Reading a nanobody interface with shikimate kinase

The target is shikimate kinase from Actinomycetota: MAEHIFVVGMMGCGKTTVGRLLAERLGWRHLDSDEQVGRDTGQTVPEIFADRGEPAFRAAEKRALAAAAVSDTPTVVSVAGGAVLDPDNRRVLRRSGAVVWLRAQVETLAERVGDGAGRPLLGDDPGAALRRLYAQRRPVYQELAQVVVDVDRLAPVTVVERLLAALSSDARR

The starting nanobody, numbered sequentially rather than by an antibody scheme: QLQLVESGGGLVQAGGSMRLSCAASRNIVNIFLGWHRQAPGKQRELVAKILGDYIDYADSVKGRFTISRDNTKNTVYLQMNSLKVEDTAVYYCAAYSIVKRELYWGQGTQVTVSS

Here is the predicted structure of the unmutated complex.
């Protein structure tokens, strides 16, 4: 099986844009796990939450990540922010590739997320929900990631340069 | 298992040029590849590495050495120009597994630069 790269981080950190650019630089395929869930189910994330609830979304997400992990095609996978909370997902990511964390300050994430449109977990008070979710998820990203890039005030192409340098360095073993 | 075989080494006068080749036993499109060298009595050091279109050189060889690859031949090259006596070393092709965080080595090829 091929080795993969999993791009993790909170909503608003730029996982999809950075993941796509990284894949272009590597000559690899790019996959976004939320988009893959959409292809697998015929529904967007908000639609799944409204119709079937979060557990149905998480089950579909787990299936999408497991399928990506066993692919013979080297893939950069942009991983939805909450996926790492499931220990089965963490195990799959660790055994199948390198995990990179796009780390940002909560203020950066809040500006990028705005009113939270299209993000069901943020609810009526997106700022408060974002801070709560990040507090829960940050320790998990920290433990899981082999590479961390602070993305605050950096253009996506600069983030990709830093990722390439870090991934190619044997000093980072 | 990936196997790497270096060739192209030998004796060259200072100021001369030489090209090393590293043939891989399987497709190299999605593999981190590089060249390292080890001079007598010294530790093995990175010379150049290539990942996708990203290339990085050791400061001591910048402007003189060029790493490249031909994915249709599963081969990585090191073009060495303006060779110096201090470039004398065994040169190793290396591949890097991001999952295992390990380097896999070829057998090496001797490069000797005479004054």

All structures and effects on binding described here come from computed models of the complex, not from measurements.

Problem. The starting nanobody is the first incumbent, the design to beat. How does Ile98Leu, in its CDR3 loop, compare?

Solution. The mutant ranks better and becomes the incumbent. Leucine keeps isoleucine's backbone hydrogen bond to target Glu3 and its packing against target Glu3 and Ala98, and also reaches Ile5 on a target strand. Binder Val29 and Val99 gain backbone hydrogen bonds to target Trp28 and Glu3, respectively, and Val99 now meets target Arg95. Moving the side chain's branch outward probably fits this hydrophobic patch more closely.

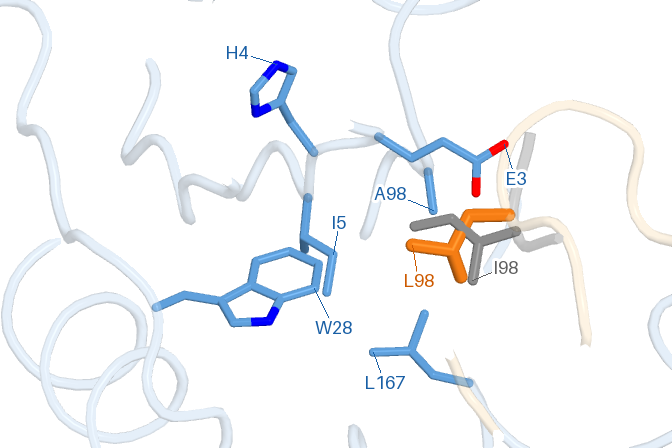
Ile98Leu, with the old side chain gray, the new one orange, and target residues including Glu3, Ile5 and Ala98 blue. In every panel, a dashed line is a polar contact in that particular model; some don't hold up in repeat predictions, and the text doesn't count them.

Problem. With Leu98 in place, what does the neighboring mutation Val99Ser do?

Solution. It is predicted to diminish binding. Valine lies against target Glu3, Arg95, Ser96 and Gly97. Serine adds a hydrogen bond to Glu3 but retains only the packing with Gly97, and binder Val29 and Asn30 lose contacts with target Trp28. The new bond apparently cannot repay the surface that a smaller side chain gives up.

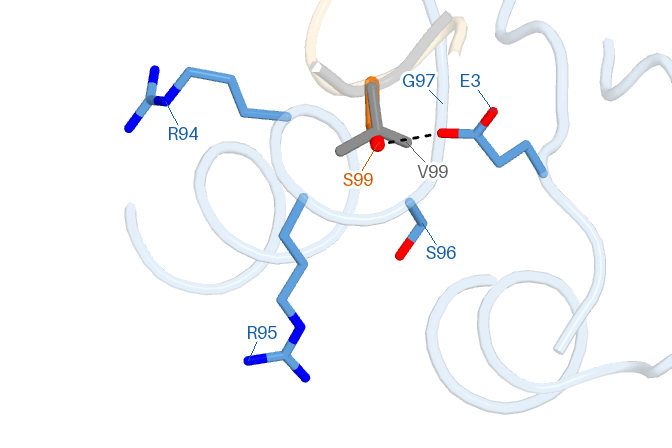
Val99Ser beside target Glu3, Arg95, Ser96 and Gly97.

Problem. Arg101Glu reverses a charge in CDR3. How does it fare?

Solution. Predicted affinity is lower. Both side chains rest against target Gln146, and glutamate even adds a hydrogen bond to it. Farther away, binder Val29 loses its bond to target Trp28, and binder Asp53 moves its backbone pairing from target Arg25 to Leu26. The local contacts do not explain the decline, though a negative charge may be unwelcome here.

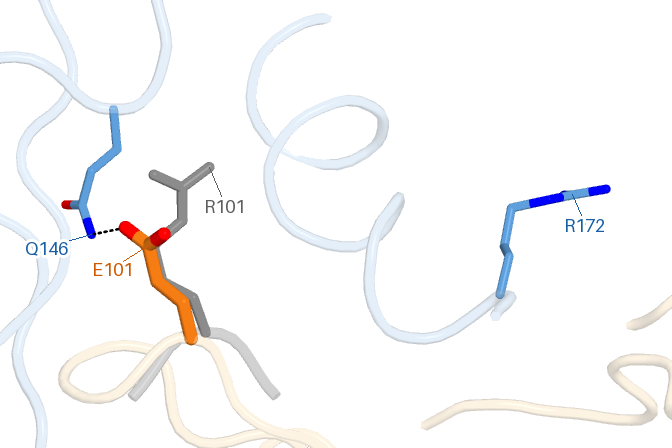
Arg101Glu with target Gln146 and Arg172.

Problem. What happens when Tyr54Ile replaces an aromatic ring in CDR2?

Solution. This mutant ranks worse. Tyrosine covers Leu164 and Ala165 on a target helix, whereas isoleucine reaches only Leu164. Binder Lys49 also stops packing against target Ser168, although binder Phe32 picks up target Ala171. A broad ring seems to cover the helix better than a compact, branched chain.

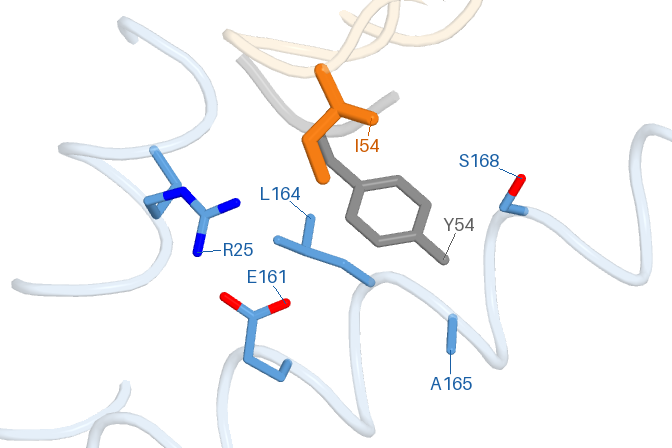
Tyr54Ile near target Leu164, Ala165 and Ser168.

Problem. Glu102Arg turns a CDR3 acid into a base. What is the effect?

Solution. The ranking is about the same, so the incumbent stays. Neither side chain makes a lasting contact with the target, which probably explains why even a reversed charge matters so little.

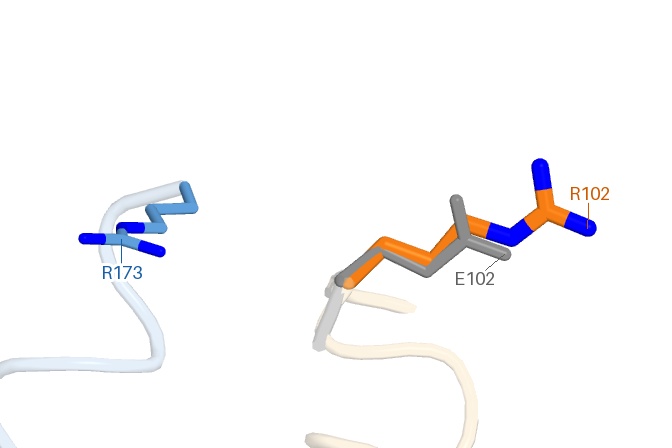
Glu102Arg with target Arg173.

Problem. Val99Ile adds one carbon to a CDR3 side chain. Where does it rank?

Solution. It is roughly level with the incumbent and is not adopted. Isoleucine preserves the backbone bond to target Glu3 and the packing against target Glu3, Arg95 and Ser96, but gives up Gly97. Target Trp28 gains contact with binder Phe32 while losing its bond to binder Val29. These small exchanges appear to balance.

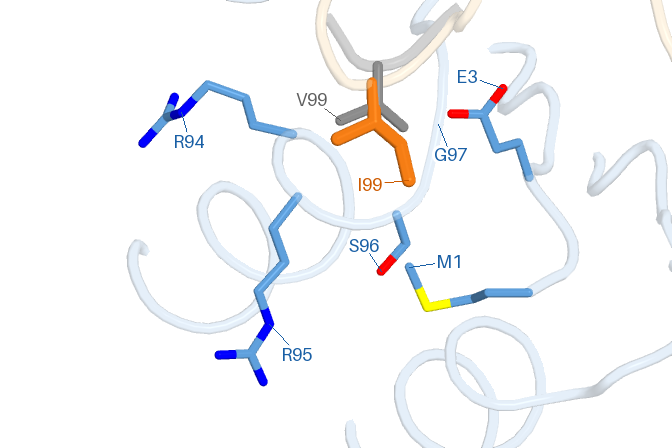
Val99Ile among target Glu3, Arg95, Ser96 and Gly97.

Problem. How does CDR2 respond to Gly52Tyr?

Solution. Predicted affinity is far lower. Glycine only grazes target Arg25 and Leu26, at the end of a helix. Tyrosine presses against target Leu26 and Gly27, but binder Asp53 loses its backbone bond and packing with Arg25, and binder Val29 loses its bond to target Trp28. A side chain here probably crowds the loop or disfavors a backbone shape that glycine allows.

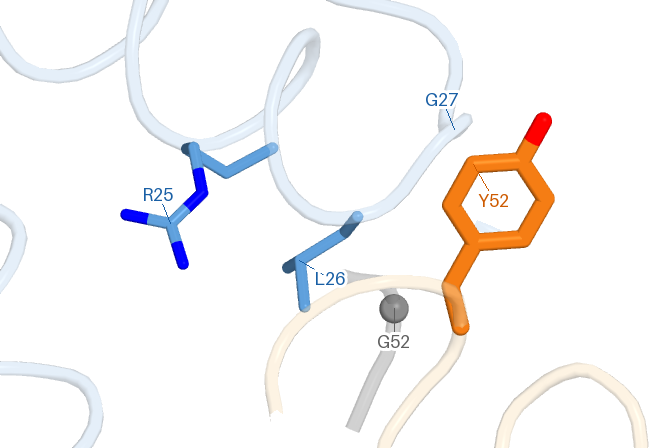
Gly52Tyr beside target Arg25, Leu26 and Gly27.

Problem. Val99Tyr places an aromatic ring in CDR3. What follows?

Solution. The mutant ranks far worse. Tyrosine still touches target Glu3, Arg95 and Ser96, but loses the backbone bond to Glu3 and the contact with target Gly97. The nanobody shifts, its Asp53 sliding from target Arg25 to Leu26 and its Val29 losing the bond to target Trp28. The ring is likely too bulky to let the CDR3 backbone settle.

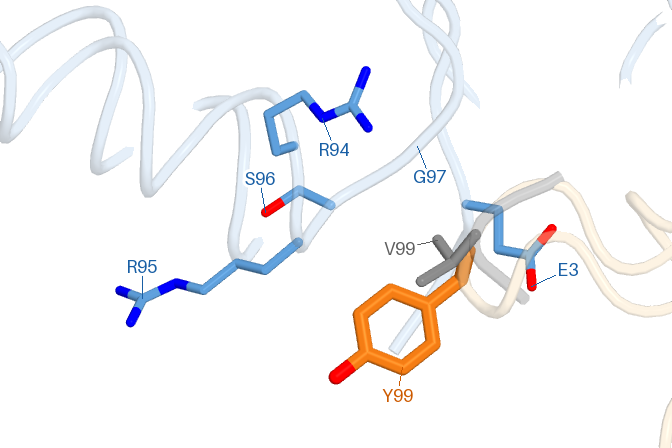
Val99Tyr with target Glu3 and Arg94 through Gly97.

Problem. Leu98Ser makes a CDR3 position small and polar. How does it compare?

Solution. Predicted binding hardly changes, and Leu98 is retained. Serine loses packing against target Glu3 and Ile5, but keeps the Ala98 contact and the backbone bond to Glu3, and adds another to target Gln146. The nanobody repositions: its Ile31 meets target Glu3, its Leu51 meets target Trp28, and its Asp53 pairs with target Leu26 instead of Arg25. These contacts may compensate, so the Asp53 switch need not be harmful in itself.

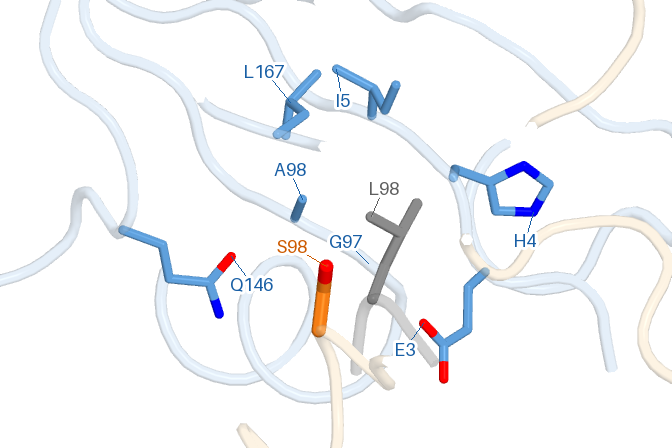
Leu98Ser with target Glu3, Ile5, Ala98 and Gln146.

Problem. What does Gly52Gln, with its flexible polar side chain, do in CDR2?

Solution. It is predicted to diminish binding sharply. Where glycine made only light contact, glutamine lies against target Leu26 and hydrogen-bonds to its backbone. Yet the losses match those with tyrosine: binder Asp53 gives up backbone pairing and packing with target Arg25, and binder Val29 its bond to target Trp28. That two such different residues fare alike suggests this position needs glycine's small size or flexibility.

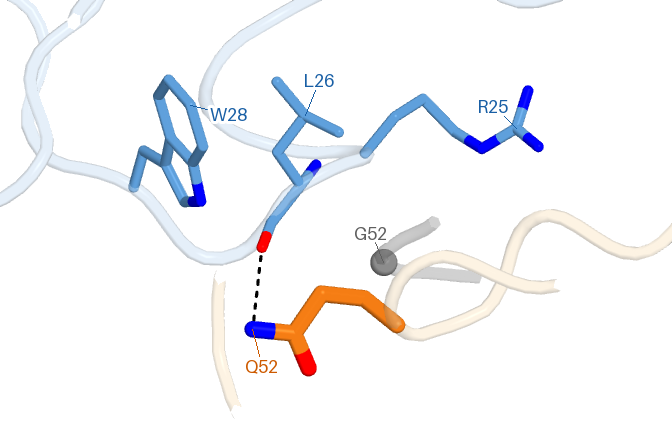
Gly52Gln near target Arg25, Leu26 and Trp28.

Problem. Phe32Ile exchanges one hydrophobic residue for another in CDR1. What is the result?

Solution. The ranking stays about level, and the incumbent holds. Phenylalanine rests on target Leu167, while isoleucine meets Ala171, a turn farther along that helix. Binder Leu98 loses packing with target Glu3 and Ala98, and binder Val99 its backbone bond to Glu3. The contacts leave unexplained why this costs so little.

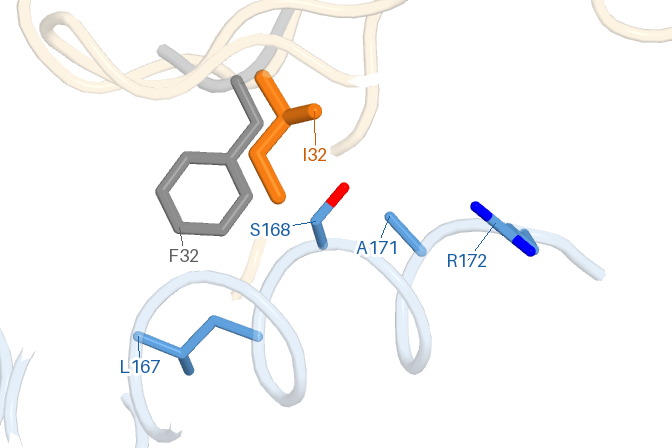
Phe32Ile beside target Leu167, Ser168, Ala171 and Arg172.

Problem. Tyr54Arg brings a positive charge to CDR2. How is binding expected to respond?

Solution. The predicted affinity is lower. Arginine abandons tyrosine's packing against target Leu164 and Ala165 and merely brushes target Glu161 and Ser168, forming no salt bridge. Binder Lys49 gains contact with target Arg172, and binder Arg101 a hydrogen bond to target Gln146. As with isoleucine, poorer coverage of the helix probably outweighs the gains.

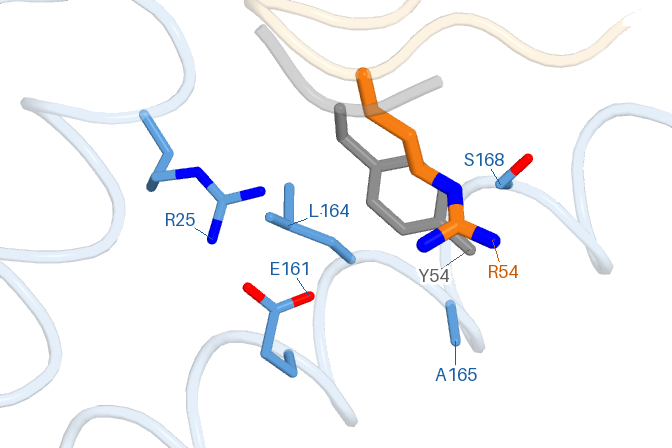
Tyr54Arg with target Glu161, Leu164, Ala165 and Ser168.

Problem. Where does Val99Gln, an amide in CDR3, stand against the incumbent?

Solution. It ranks about the same, so valine remains. Glutamine keeps the backbone bond to target Glu3 but packs only against target Arg95. The nanobody settles differently, with its Phe32 leaving target Leu167 for Leu26 and Trp28. Both tolerated replacements at position 99 keep the Glu3 bond and the Arg95 contact, while serine and tyrosine each lose one, suggesting that size matters more than polarity.

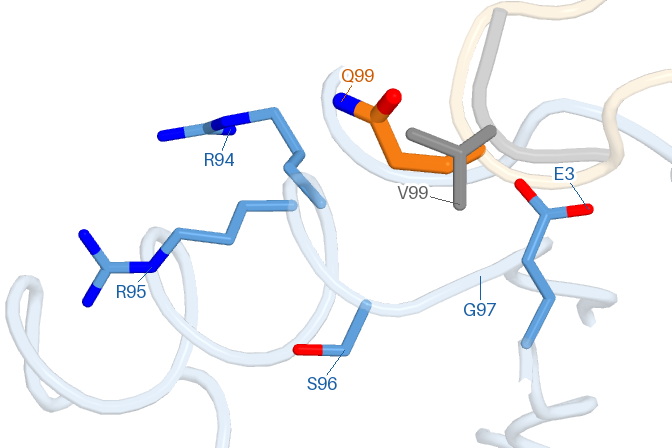
Val99Gln alongside target Glu3, Arg95 and Ser96.

Problem. Asn30Gly removes a side chain from CDR1. How does it fare?

Solution. It is predicted to boost binding and joins Leu98 in a new incumbent. Asparagine sits against target loop residues Trp28 and Pro74, which glycine scarcely reaches. The gains lie elsewhere: binder Phe32 now meets target Leu26, and binder Leu51 moves from Leu26 to target Leu167 and Ser168. Extra room or backbone freedom may let these hydrophobic residues seat more favorably.

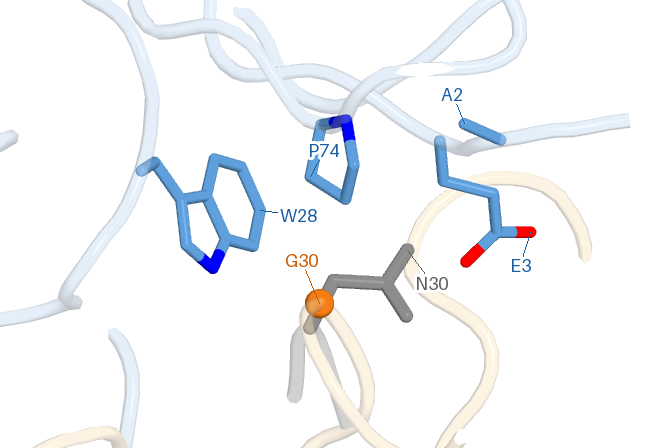
Asn30Gly near target Trp28 and Pro74.

Problem. With Gly30 and Leu98 carried forward, what does Ser97Thr do in CDR3?

Solution. The mutant ranks worse. Serine hydrogen-bonds to target Glu3, whereas threonine hardly contacts it despite keeping a hydroxyl. Binder Leu51 also returns from target Leu167 and Ser168 to Leu26, which binder Phe32 no longer packs against. The added methyl group may turn the hydroxyl away from its partner.

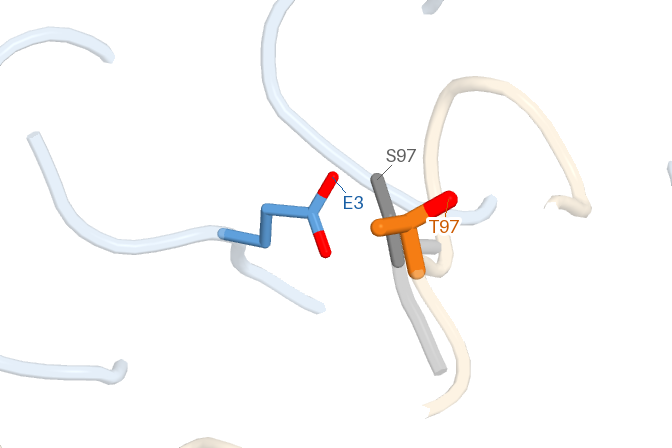
Ser97Thr beside target Glu3.

Problem. Gly30Ala adds a methyl group to CDR1. What is its effect?

Solution. Predicted affinity is lower, so glycine stays. Alanine restores packing against target Trp28 and Pro74, but binder Phe32 loses target Leu26. Asparagine shows the same pattern, which suggests that even a small side chain here hinders a more useful fit nearby.

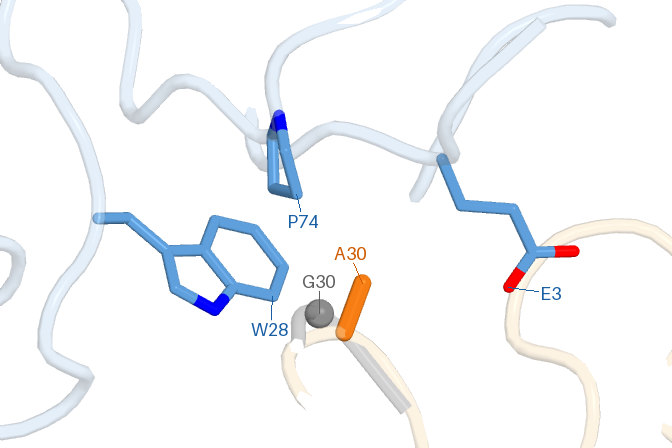
Gly30Ala with target Glu3, Trp28 and Pro74.

The best design overall is Asn30Gly/Ile98Leu, which ranks far better than the start and has a confidently predicted interface: QLQLVESGGGLVQAGGSMRLSCAASRNIVGIFLGWHRQAPGKQRELVAKILGDYIDYADSVKGRFTISRDNTKNTVYLQMNSLKVEDTAVYYCAAYSLVKRELYWGQGTQVTVSS

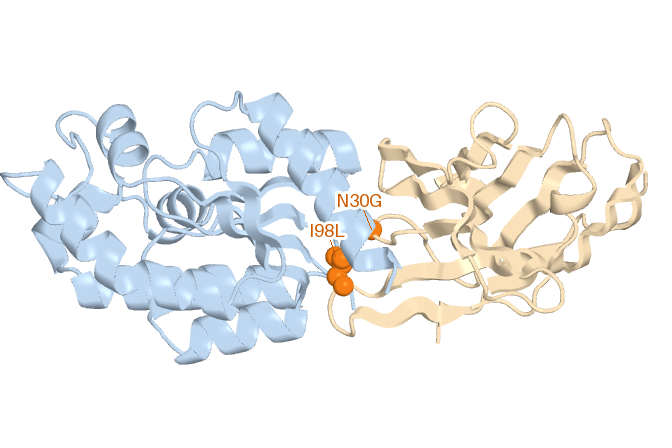
The whole final complex, with the target pale blue, the nanobody pale orange, and the Asn30Gly/Ile98Leu changes as orange spheres.

The predictions favor a binder whose CDR3 gathers around target Glu3, with a serine hydroxyl at position 97 and backbone hydrogen bonds from 98 and 99. Leucine at 98 reaches target Ile5 and outranks isoleucine, although serine does about as well in a shifted arrangement. Position 99 suits a medium-sized residue such as valine, isoleucine or glutamine. Arginine is preferred over glutamate at 101 and forms a salt bridge with target Asp170 in the final model, while 102 accepts either charge.

Along the target's helices, the models favor tyrosine at binder position 54, spanning target Leu164 and Ala165, and accept phenylalanine or isoleucine at binder position 32. Binder Asp53 and Asp56 form salt bridges with target Arg25 and Arg172, respectively, and binder Lys49, Leu51 and Tyr96 add contacts, though no mutation tests these five.

The predictions argue against adding side chains at binder Gly30 and especially Gly52, placing a very small or bulky residue at 99, branching at 97, or removing the ring at 54. On this target, a new local contact can cost more than it brings if the surrounding loop fits less well.